Designing an antibody Fv against a bacterial RNA helicase

The target is an RNA helicase from Pseudomonadota, or possibly one domain of it: MSKDELTAQNIALWMHEQLEKDTCLYQDDVVDYLVKSGEESLLIENSEGNQVLGRPILDAFKKLTPDNVVWVRSGFYWRFRVAEDEPGRDARG

The site combines an acidic helical stretch with neighbouring strands and loops. The starting Fv has a heavy chain (HC) and a light chain (LC): VH: QVQLVQSGAEVKKPGASVKVSCKAFGYTDTGDFIHWVRQAPGQGLEWVGWIYKNSSTTRYAQKFQGRVTMTRDTSISTAYMELSRLRSDDTAVYYCARTTPGGPGVLYSWGQGTMVTVSS VL: DIQMTQSPSSVSASVGDRVTIACQASQYIYRRINWYQQRPGKAPQLLIYKASILQSGVPSRFSGSGSGTDFTLTINSLQPEDFATYYCQQDKQFPYTFGGGTKLEIK

Predicted complex (target, then binder):
Amino acid sequence: MSKDELTAQNIALWMHEQLEKDTCLYQDDVVDYLVKSGEESLLIENSEGNQVLGRPILDAFKKLTPDNVVWVRSGFYWRFRVAEDEPGRDARG
Amino acid sequence: QVQLVQSGAEVKKPGASVKVSCKAFGYTDTGDFIHWVRQAPGQGLEWVGWIYKNSSTTRYAQKFQGRVTMTRDTSISTAYMELSRLRSDDTAVYYCARTTPGGPGVLYSWGQGTMVTVSS
Amino acid sequence: DIQMTQSPSSVSASVGDRVTIACQASQYIYRRINWYQQRPGKAPQLLIYKASILQSGVPSRFSGSGSGTDFTLTINSLQPEDFATYYCQQDKQFPYTFGGGTKLEIK
């Protein structure tokens, strides 16, 4: 396991703990936490120049939460799936 | 456009229980949290807890743990809060509120409130 | 628990004034703060979420700012309908908590 893969796995485990504790997890809260803790190696910039989570983190989190977590695009956060959610990882609201 | 309509005022004696309902109109119940917030007369707002649709996921403020139960019946678009072992300091208006897509803690739409009076 | 300390507890102002209401979190909450308006005898109404995002239908004279622990709600050019009580609320961690409120009264 590469250093980047191990780092991404540790971040994803922390993200999962936050999601379980708070029931929702905002991406920009994770970015803020990583910046403040000096762990920016896997952050990237989006087209607006804002820092976002890099693919290694997102892939590790997806692997950790394959069936029971959805991304809510309109609010930029993850939450646990409910029966009314359509199939897949994206949710409308 | 979403309207939350709560059940009517209740007068209870100490030690009793109360169950307040909150019915949604014009609302598709997908992924929304229903929160309960109370306000004692002349006082500020206090979060009681939330329930997430038909899931077993509820969260209660610690001071209500063991006395509050939140349920939902999505077939009639209705959420419930039951508070047991009532005390005089439970006298308050109890609001239900639903969240927006902007986040599960953002209280977008509020019911009109249900006054619960606990007196001997 | 995160305590939300709101100040002032009350303010008297005139129509047309600019009013600023402060809210301080006891712990770092980044931008996980929402603002509500409550008119007498009515349920609260959402004004601002995520520190600075104006809810649809809320007049542009309302604005929010801050990050971390210190936040403000600003009302420019007060209107008669703005005389109400204002609450901040954190949604960073459970239990969600409200500030003590700021009652805005006509001078």
């Amino acid at each position: 396991m590469s250093k980047d893969e191990l780092t991404a796995q540790n971040i994803a485990l922390w993200m999962h703990e936050q999601l379980e504790k708070d029931t929702c997890l905002y991406q920009d809260d994770v970015v803020d936490y990583l910046v403040k803790s000096g762990e920016e190696s896997l952050l990237i910039e989006n087209s607006e120049g804002n820092q976002v989570l890099g693919r290694p983190i997102l892939d590790a989190f997806k692997k950790l939460t394959p069936d029971n977590v959805v991304w809510v695009r309109s609010g930029f956060y993850w939450r646990f799936r409910v029966a009314e959610d359509e199939p897949g990882r994206d949710a409308r609201g | 456009q979403v309207q939350l309509v709560q059940s009517g005022a209740e007068v209870k004696k100490p030690g009793a229980s109360v169950k307040v309902s909150c019915k949604a109109f014009g609302y598709t119940d997908t992924g929304d949290f229903i929160h309960w917030v109370r306000q004692a007369p002349g006082q500020g707002l206090e979060w009681v807890g939330w329930i997430y649709k038909n899931s077993s996921t509820t969260r209660y403020a610690q001071k209500f743990q063991g006395r509050v139960t939140m349920t939902r019946d999505t077939s009639i678009s209705t959420a419930y809060m039951e508070l047991s072992r009532l005390r005089s300091d439970d006298t308050a208006v109890y609001y239900c509120a639903r969240t927006t897509p902007g986040g599960p803690g953002v209280l977008y739409s509020w019911g009109q409130g249900t006054m619960v009076t606990v007196s001997s | 628990d995160i305590q939300m300390t709101q100040s002032p507890s009350s303010v008297s102002a005139s129509v047309g004034d600019r009013v600023t209401i402060a809210c301080q979190a006891s712990q770092y909450i980044y931008r996980r703060i929402n603002w509500y308006q409550q008119r007498p005898g009515k349920a609260p109404q959402l004004l601002i979420y995520k520190a600075s995002i104006l809810q649809s239908g809320v007049p542009s004279r309302f604005s929010g700012s801050g990050s971390g622990t210190d936040f403000t709600l600003t009302i420019n050019s007060l209107q008669p309908e703005d005389f109400a009580t204002y609450y901040c609320q954190q949604d960073k961690q459970f239990p969600y908590t409200f500030g003590g409120g700021t009652k805005l009264e006509i001078k």

Numbering runs sequentially along each chain rather than by an antibody scheme. The structures and outcomes here are all computed, with nothing measured in a lab.

At the start, LC Arg32, Lys50 and Lys92 form salt bridges to the acidic pair of target Asp28 and Asp29, while LC Tyr28 and Tyr30 lie against target Asp32. HC Pro104 rests on target Cys24, Tyr26 and Tyr77, and HC Tyr52 hydrogen-bonds to target Arg79. Each step makes swaps in the current lead, the best design so far, and is compared with it.

Step 1. HC G102Y + LC Y28H + LC R32M + LC D91V ranks far lower than the starting design. In CDR-L1, LC Arg32 pairs with target Asp28 and Asp29, and LC Tyr28 hydrogen-bonds to target Asp32; the other two positions only graze the surface. Neutral methionine cannot form salt bridges, a plausible cost, but the variant has no reliable pose and no swap can be singled out.

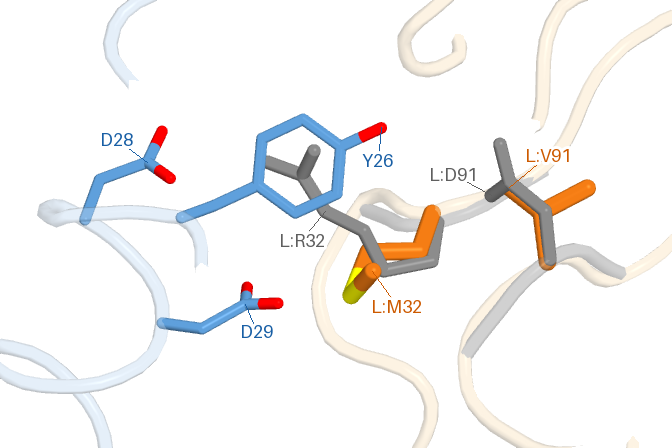
LC R32M and D91V laid onto the earlier pose, with old side chains in gray, new ones in orange, and target Tyr26, Asp28 and Asp29 in blue. Each close-up shows one of several predicted models, with close polar atoms joined by dashes; a bond that most other predictions lack is treated as absent in the text.

Step 2. HC G31S + F33L + P101M + G103S is predicted to weaken binding greatly. The original CDR-H1 and CDR-H3 residues make only glancing contact, near target Arg79, Ser74 and Tyr26, and the variant cannot be placed with confidence. The contacts do not explain the drop, though replacing two glycines and a proline may reshape the loops.

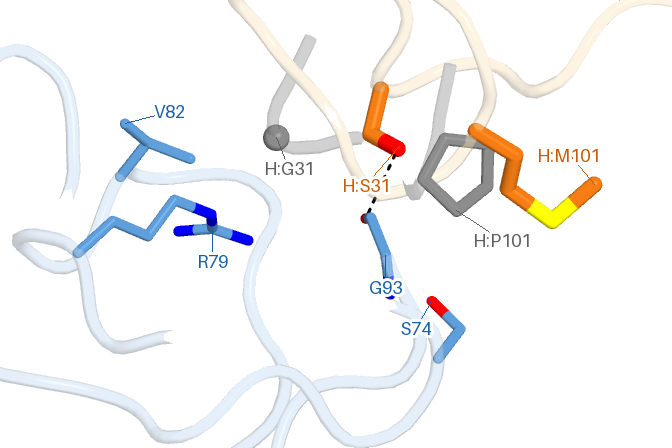
HC G31S and P101M beside target Ser74, Arg79, Val82 and Gly93.

Step 3. With HC T30Q + HC G103F + HC P104S + LC Y30I, the Fv is expected to be a much weaker binder. It gives up the HC Pro104 ring that lies on target Cys24, Tyr26 and Tyr77, and the LC Tyr30 ring that covers target Asp28 and Asp32. Either loss could matter, but the new pose is too uncertain to tell.

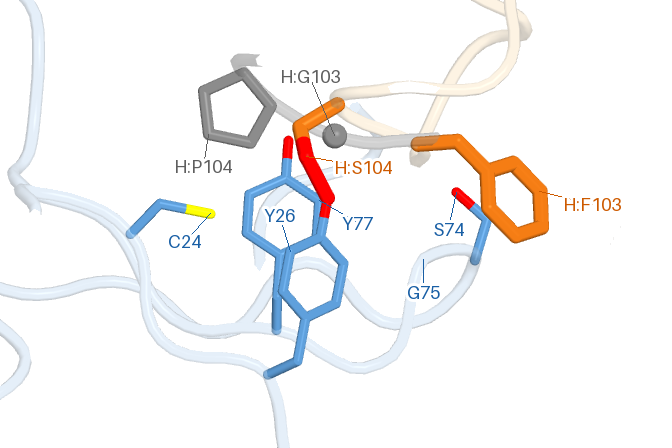
HC P104S and G103F with target Cys24, Tyr26, Ser74, Gly75 and Tyr77.

Step 4. LC K92Y, a single swap in CDR-L3, ranks far lower. The lysine forms a salt bridge with target Asp29, whereas the tyrosine variant finds no dependable pose. The cause could be the lost charge or the bulk of the ring.

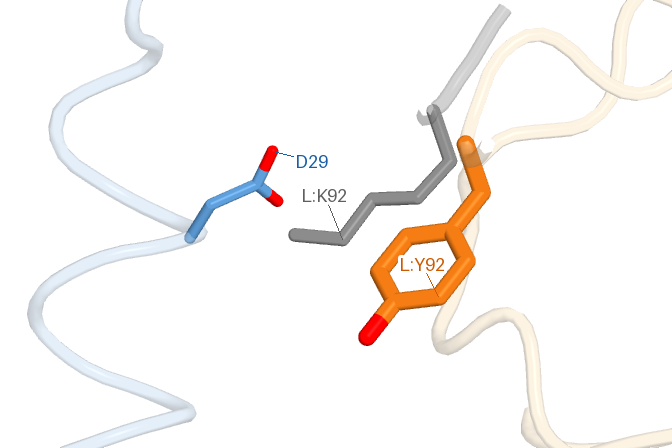
LC K92Y next to target Asp29.

Step 5. LC K92N is predicted to diminish binding sharply. Asparagine is small and polar, yet it too leaves the complex without a trustworthy pose. Since large and small neutral residues fare alike, losing the charge opposite target Asp29 is a likelier explanation than crowding.

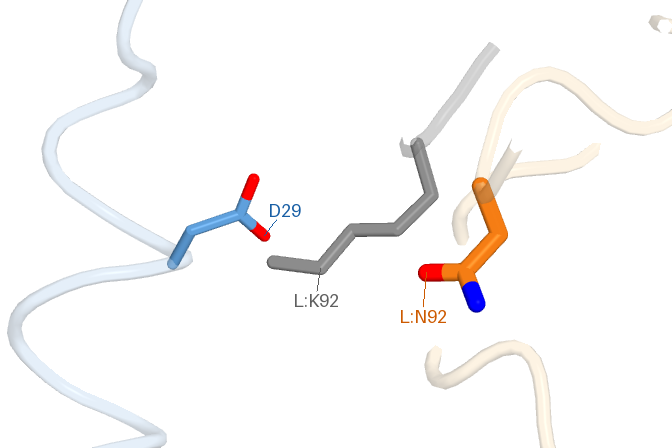
LC K92N next to target Asp29.

Step 6. LC Q93R ranks higher and becomes the current lead. Glutamine only brushes target Lys21 and Asp22, while the longer arginine lies along Lys21 and forms a salt bridge with Asp22. That pairing apparently outweighs repulsion from the lysine. Elsewhere, the HC Pro101 backbone gains a hydrogen bond to target Ser74 and LC Tyr30 meets target Asp29, although LC Lys92 now only grazes that aspartate.

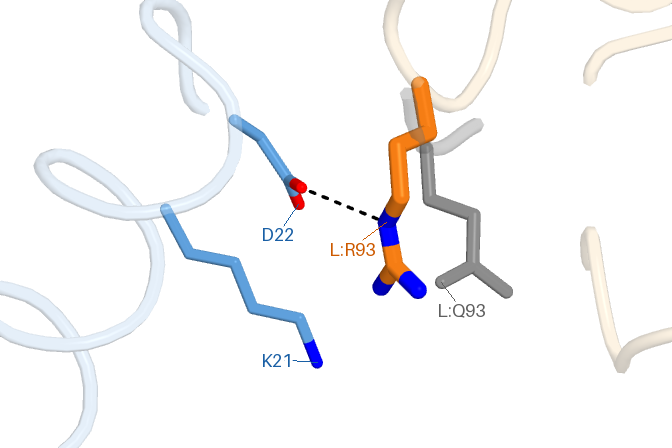
LC Q93R with target Lys21 and Asp22.

Step 7. HC W50Y + LC Y28Q + LC R93K + LC F94T is expected to be a far weaker binder than the current lead. There, HC Trp50 and LC Phe94 rest against target Thr23, LC Tyr28 contacts target Asp32 and Lys36, and LC Arg93 pairs with target Asp22. No clear pose emerges for the variant. Shrinking three aromatic side chains may cost packing, and lysine may not reproduce the arginine's pairing.

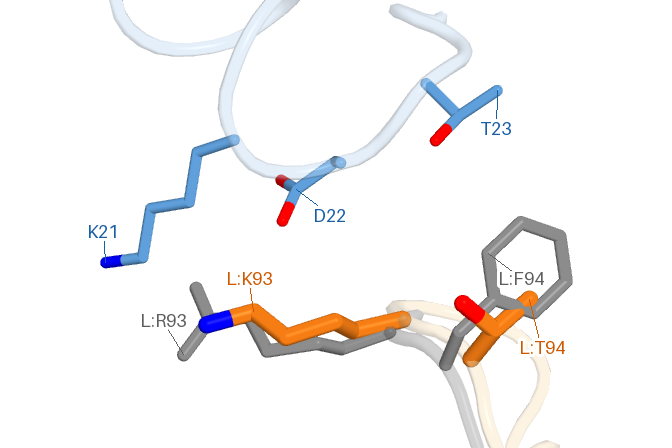
LC R93K and F94T laid onto the earlier pose, near target Lys21, Asp22 and Thr23.

Step 8. HC N54G + HC P104I + LC K92R + LC R93K ranks far lower. Glycine removes the HC side chain that touches target Glu84, and branched isoleucine replaces the proline on target Cys24, Tyr26 and Tyr77. Both LC swaps keep their charge, so preserving charge is evidently not enough. With the pose unresolved, the cause remains open.

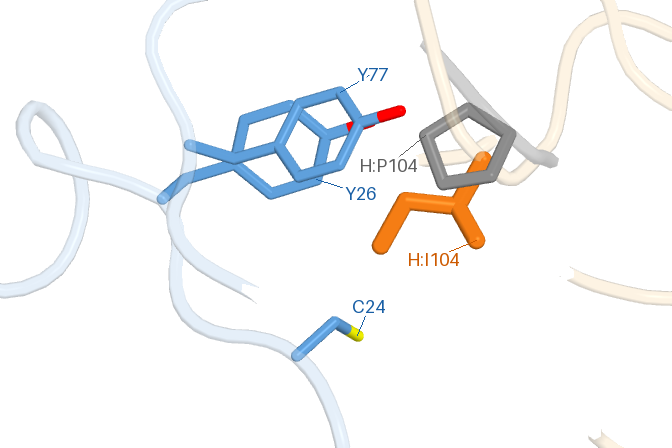
HC P104I against target Cys24, Tyr26 and Tyr77.

Step 9. HC P104L alone is predicted to weaken binding severely. Leucine is nonpolar and might seem suited to target Cys24, Tyr26 and Tyr77, yet the variant cannot be positioned reliably. Proline probably supplies something more specific: a compact ring that fits against tyrosines and restrains the CDR-H3 backbone.

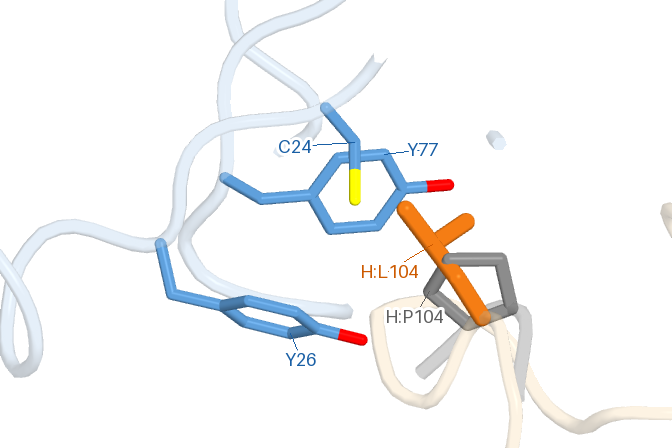
HC P104L laid onto the earlier pose, with target Cys24, Tyr26 and Tyr77.

Step 10. For HC N54R + HC T57W + HC G103Y + LC R32M, the prediction is greatly diminished binding. As in step 1, the arginine that lies on target Tyr26 and pairs with Asp28 and Asp29 is gone, and no credible pose remains. Its loss is a recurring suspect, but large rings at HC 57 and 103, which had little or no contact, could also interfere.

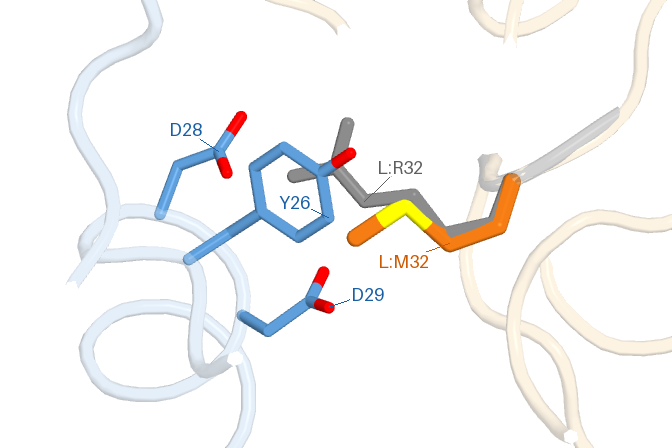
LC R32M laid onto the earlier pose, with target Tyr26, Asp28 and Asp29.

Step 11. HC S55L + HC P101L + LC K92R + LC R93K ranks lower, so the current lead stays. In a shifted pose, HC Leu55 reaches target Phe80, HC Asp32 pairs with target Arg79, and LC Arg92 bridges to target Asp29 and Asp32, though close to the positive target Lys36. Meanwhile, HC Leu101 loses the backbone hydrogen bonds to target Ser74 and Gly75, LC Lys93 lets go of target Asp22, and LC Tyr28 loses its hydrogen bond to target Asp32. The new contacts seem not to repay these losses.

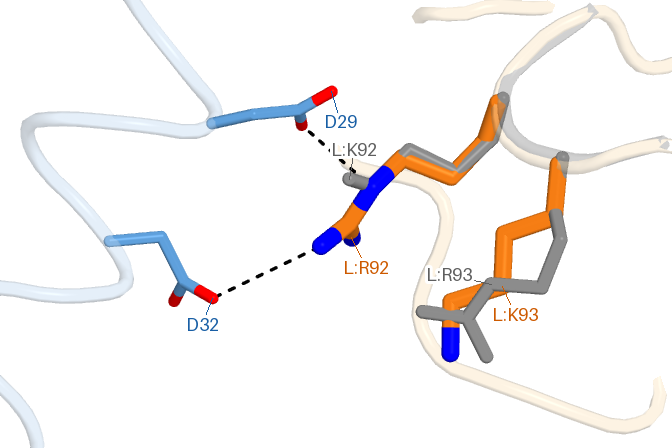
LC K92R and R93K, with the old binder laid onto the new pose, near target Asp29 and Asp32.

Step 12. HC I34T + HC G102I + HC G105N + LC D91V is predicted to boost binding, and all four swaps join LC Q93R in the current lead. Where glycine hardly reached target Tyr26, HC Asn105 lies against it and forms a hydrogen bond, as suits an amide beside a tyrosine. HC Ile102 only skims target Gly75, and HC Thr34 and LC Val91 make no lasting contact. LC Tyr30 gains a hydrogen bond to target Asp28, while HC Pro101 loses its bond to target Ser74. HC Asn105 is the most visible candidate for the gain, but it is not tested alone.

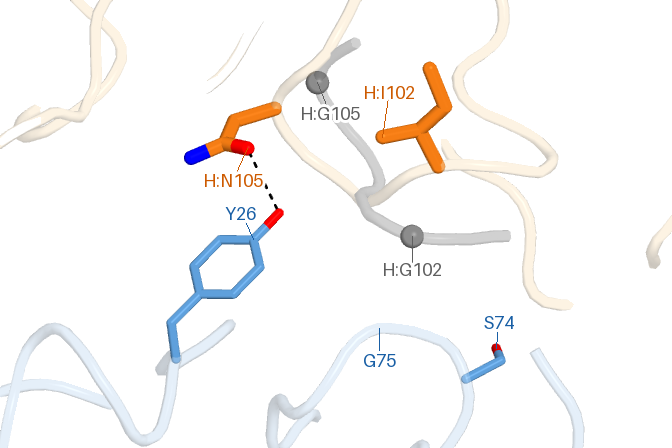
HC G105N and G102I with target Tyr26, Ser74 and Gly75.

Step 13. HC R59K + HC P104L + HC N105H + LC F94D is expected to be a much weaker binder. In the current lead, HC Arg59 hydrogen-bonds to target Thr23 and the Lys21 backbone, HC Pro104 and Asn105 share target Tyr26, and LC Phe94 rests on target Asp22. The variant's pose is indeterminate. HC P104L may suffice to explain this, given step 9, and an aspartate facing target Asp22 could add repulsion.

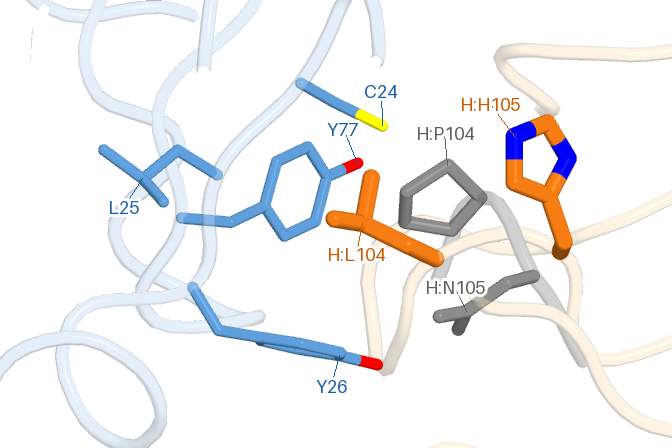
HC P104L and N105H with target Cys24, Leu25, Tyr26 and Tyr77.

Step 14. LC K50Y, in CDR-L2, ranks far lower. Tyrosine trades the salt bridge with target Asp28 for a hydrogen bond and leans on target Phe76. The pose shifts, and despite new contacts, such as HC Arg59 pairing with target Asp22, HC Trp50 leaves target Thr23 and HC Tyr52 leaves target Arg79. The lysine may therefore help orient the whole Fv.

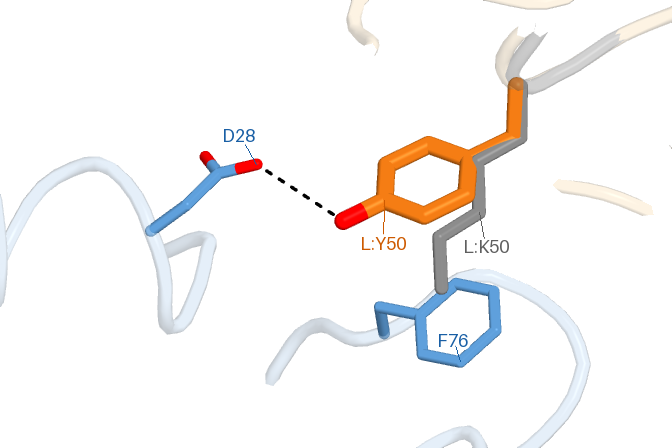
LC K50Y, with the old binder laid onto the new pose, beside target Asp28 and Phe76.

Step 15. LC K92R is predicted to weaken binding greatly. The charge stays, but its partner changes from target Asp29 to Asp22, which LC Arg93 already serves in the current lead. LC Tyr28 loses its hold on target Asp32, and LC Tyr30 gains contact with target Tyr33 but loses its hydrogen bond to Asp28. Taken with steps 4 and 5, this suggests that the position needs lysine's shape as well as its charge.

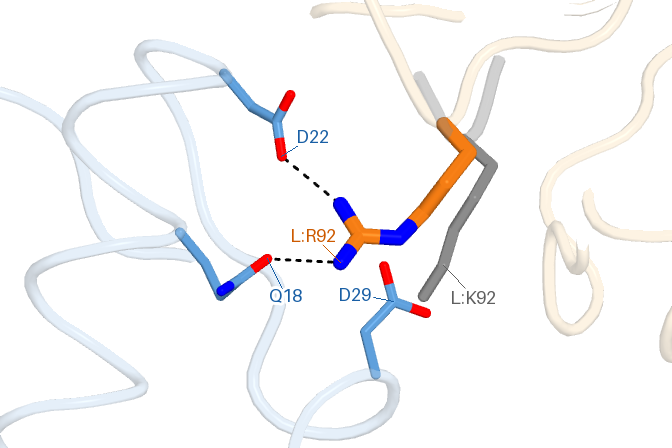
LC K92R with target Gln18, Asp22 and Asp29.

The best design overall comes from step 12 and carries HC I34T + HC G102I + HC G105N + LC D91V + LC Q93R. It ranks far higher than the start, and its interface is predicted with confidence.

Its sequence is: VH: QVQLVQSGAEVKKPGASVKVSCKAFGYTDTGDFTHWVRQAPGQGLEWVGWIYKNSSTTRYAQKFQGRVTMTRDTSISTAYMELSRLRSDDTAVYYCARTTPIGPNVLYSWGQGTMVTVSS VL: DIQMTQSPSSVSASVGDRVTIACQASQYIYRRINWYQQRPGKAPQLLIYKASILQSGVPSRFSGSGSGTDFTLTINSLQPEDFATYYCQQVKRFPYTFGGGTKLEIK

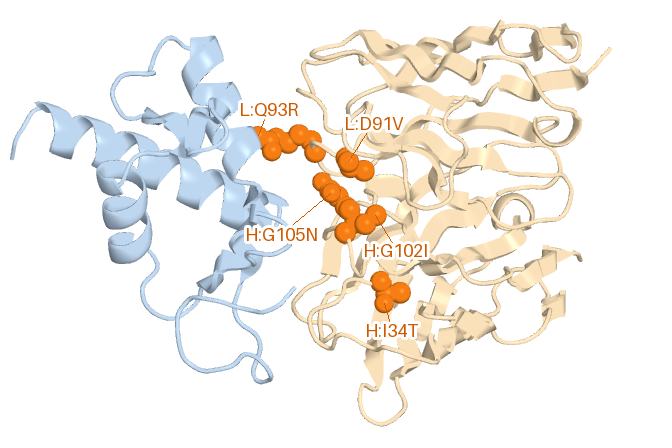
The final complex, with the target in pale blue, the binder in pale orange and side chains that differ from the start as orange spheres.

Along the target's acidic stretch, the predictions favor precisely placed positive side chains: LC Lys50 at target Asp28, LC Lys92 at target Asp29, and LC Arg93 at target Asp22, with a further hydrogen bond to target Gln18. Single swaps support all three. LC Arg32 pairs with both target Asp28 and Asp29, and LC Tyr28 and Tyr30 add packing and hydrogen bonds, though these are only varied in combination.

On the neighbouring strands, the predictions favor compact HC Pro104 against target Cys24, Tyr26 and Tyr77 and, less certainly, polar HC Asn105 beside target Tyr26. The modelled interface also retains HC Trp50 and Arg59 at target Thr23, aromatic HC Phe33 and Tyr52 at target Arg79, and positive HC Lys53 at target Glu84. The predictions argue against neutralizing LC Lys50 or Lys92, treating lysine and arginine as interchangeable, replacing HC Pro104, or gaining new contacts at the cost of the established pose.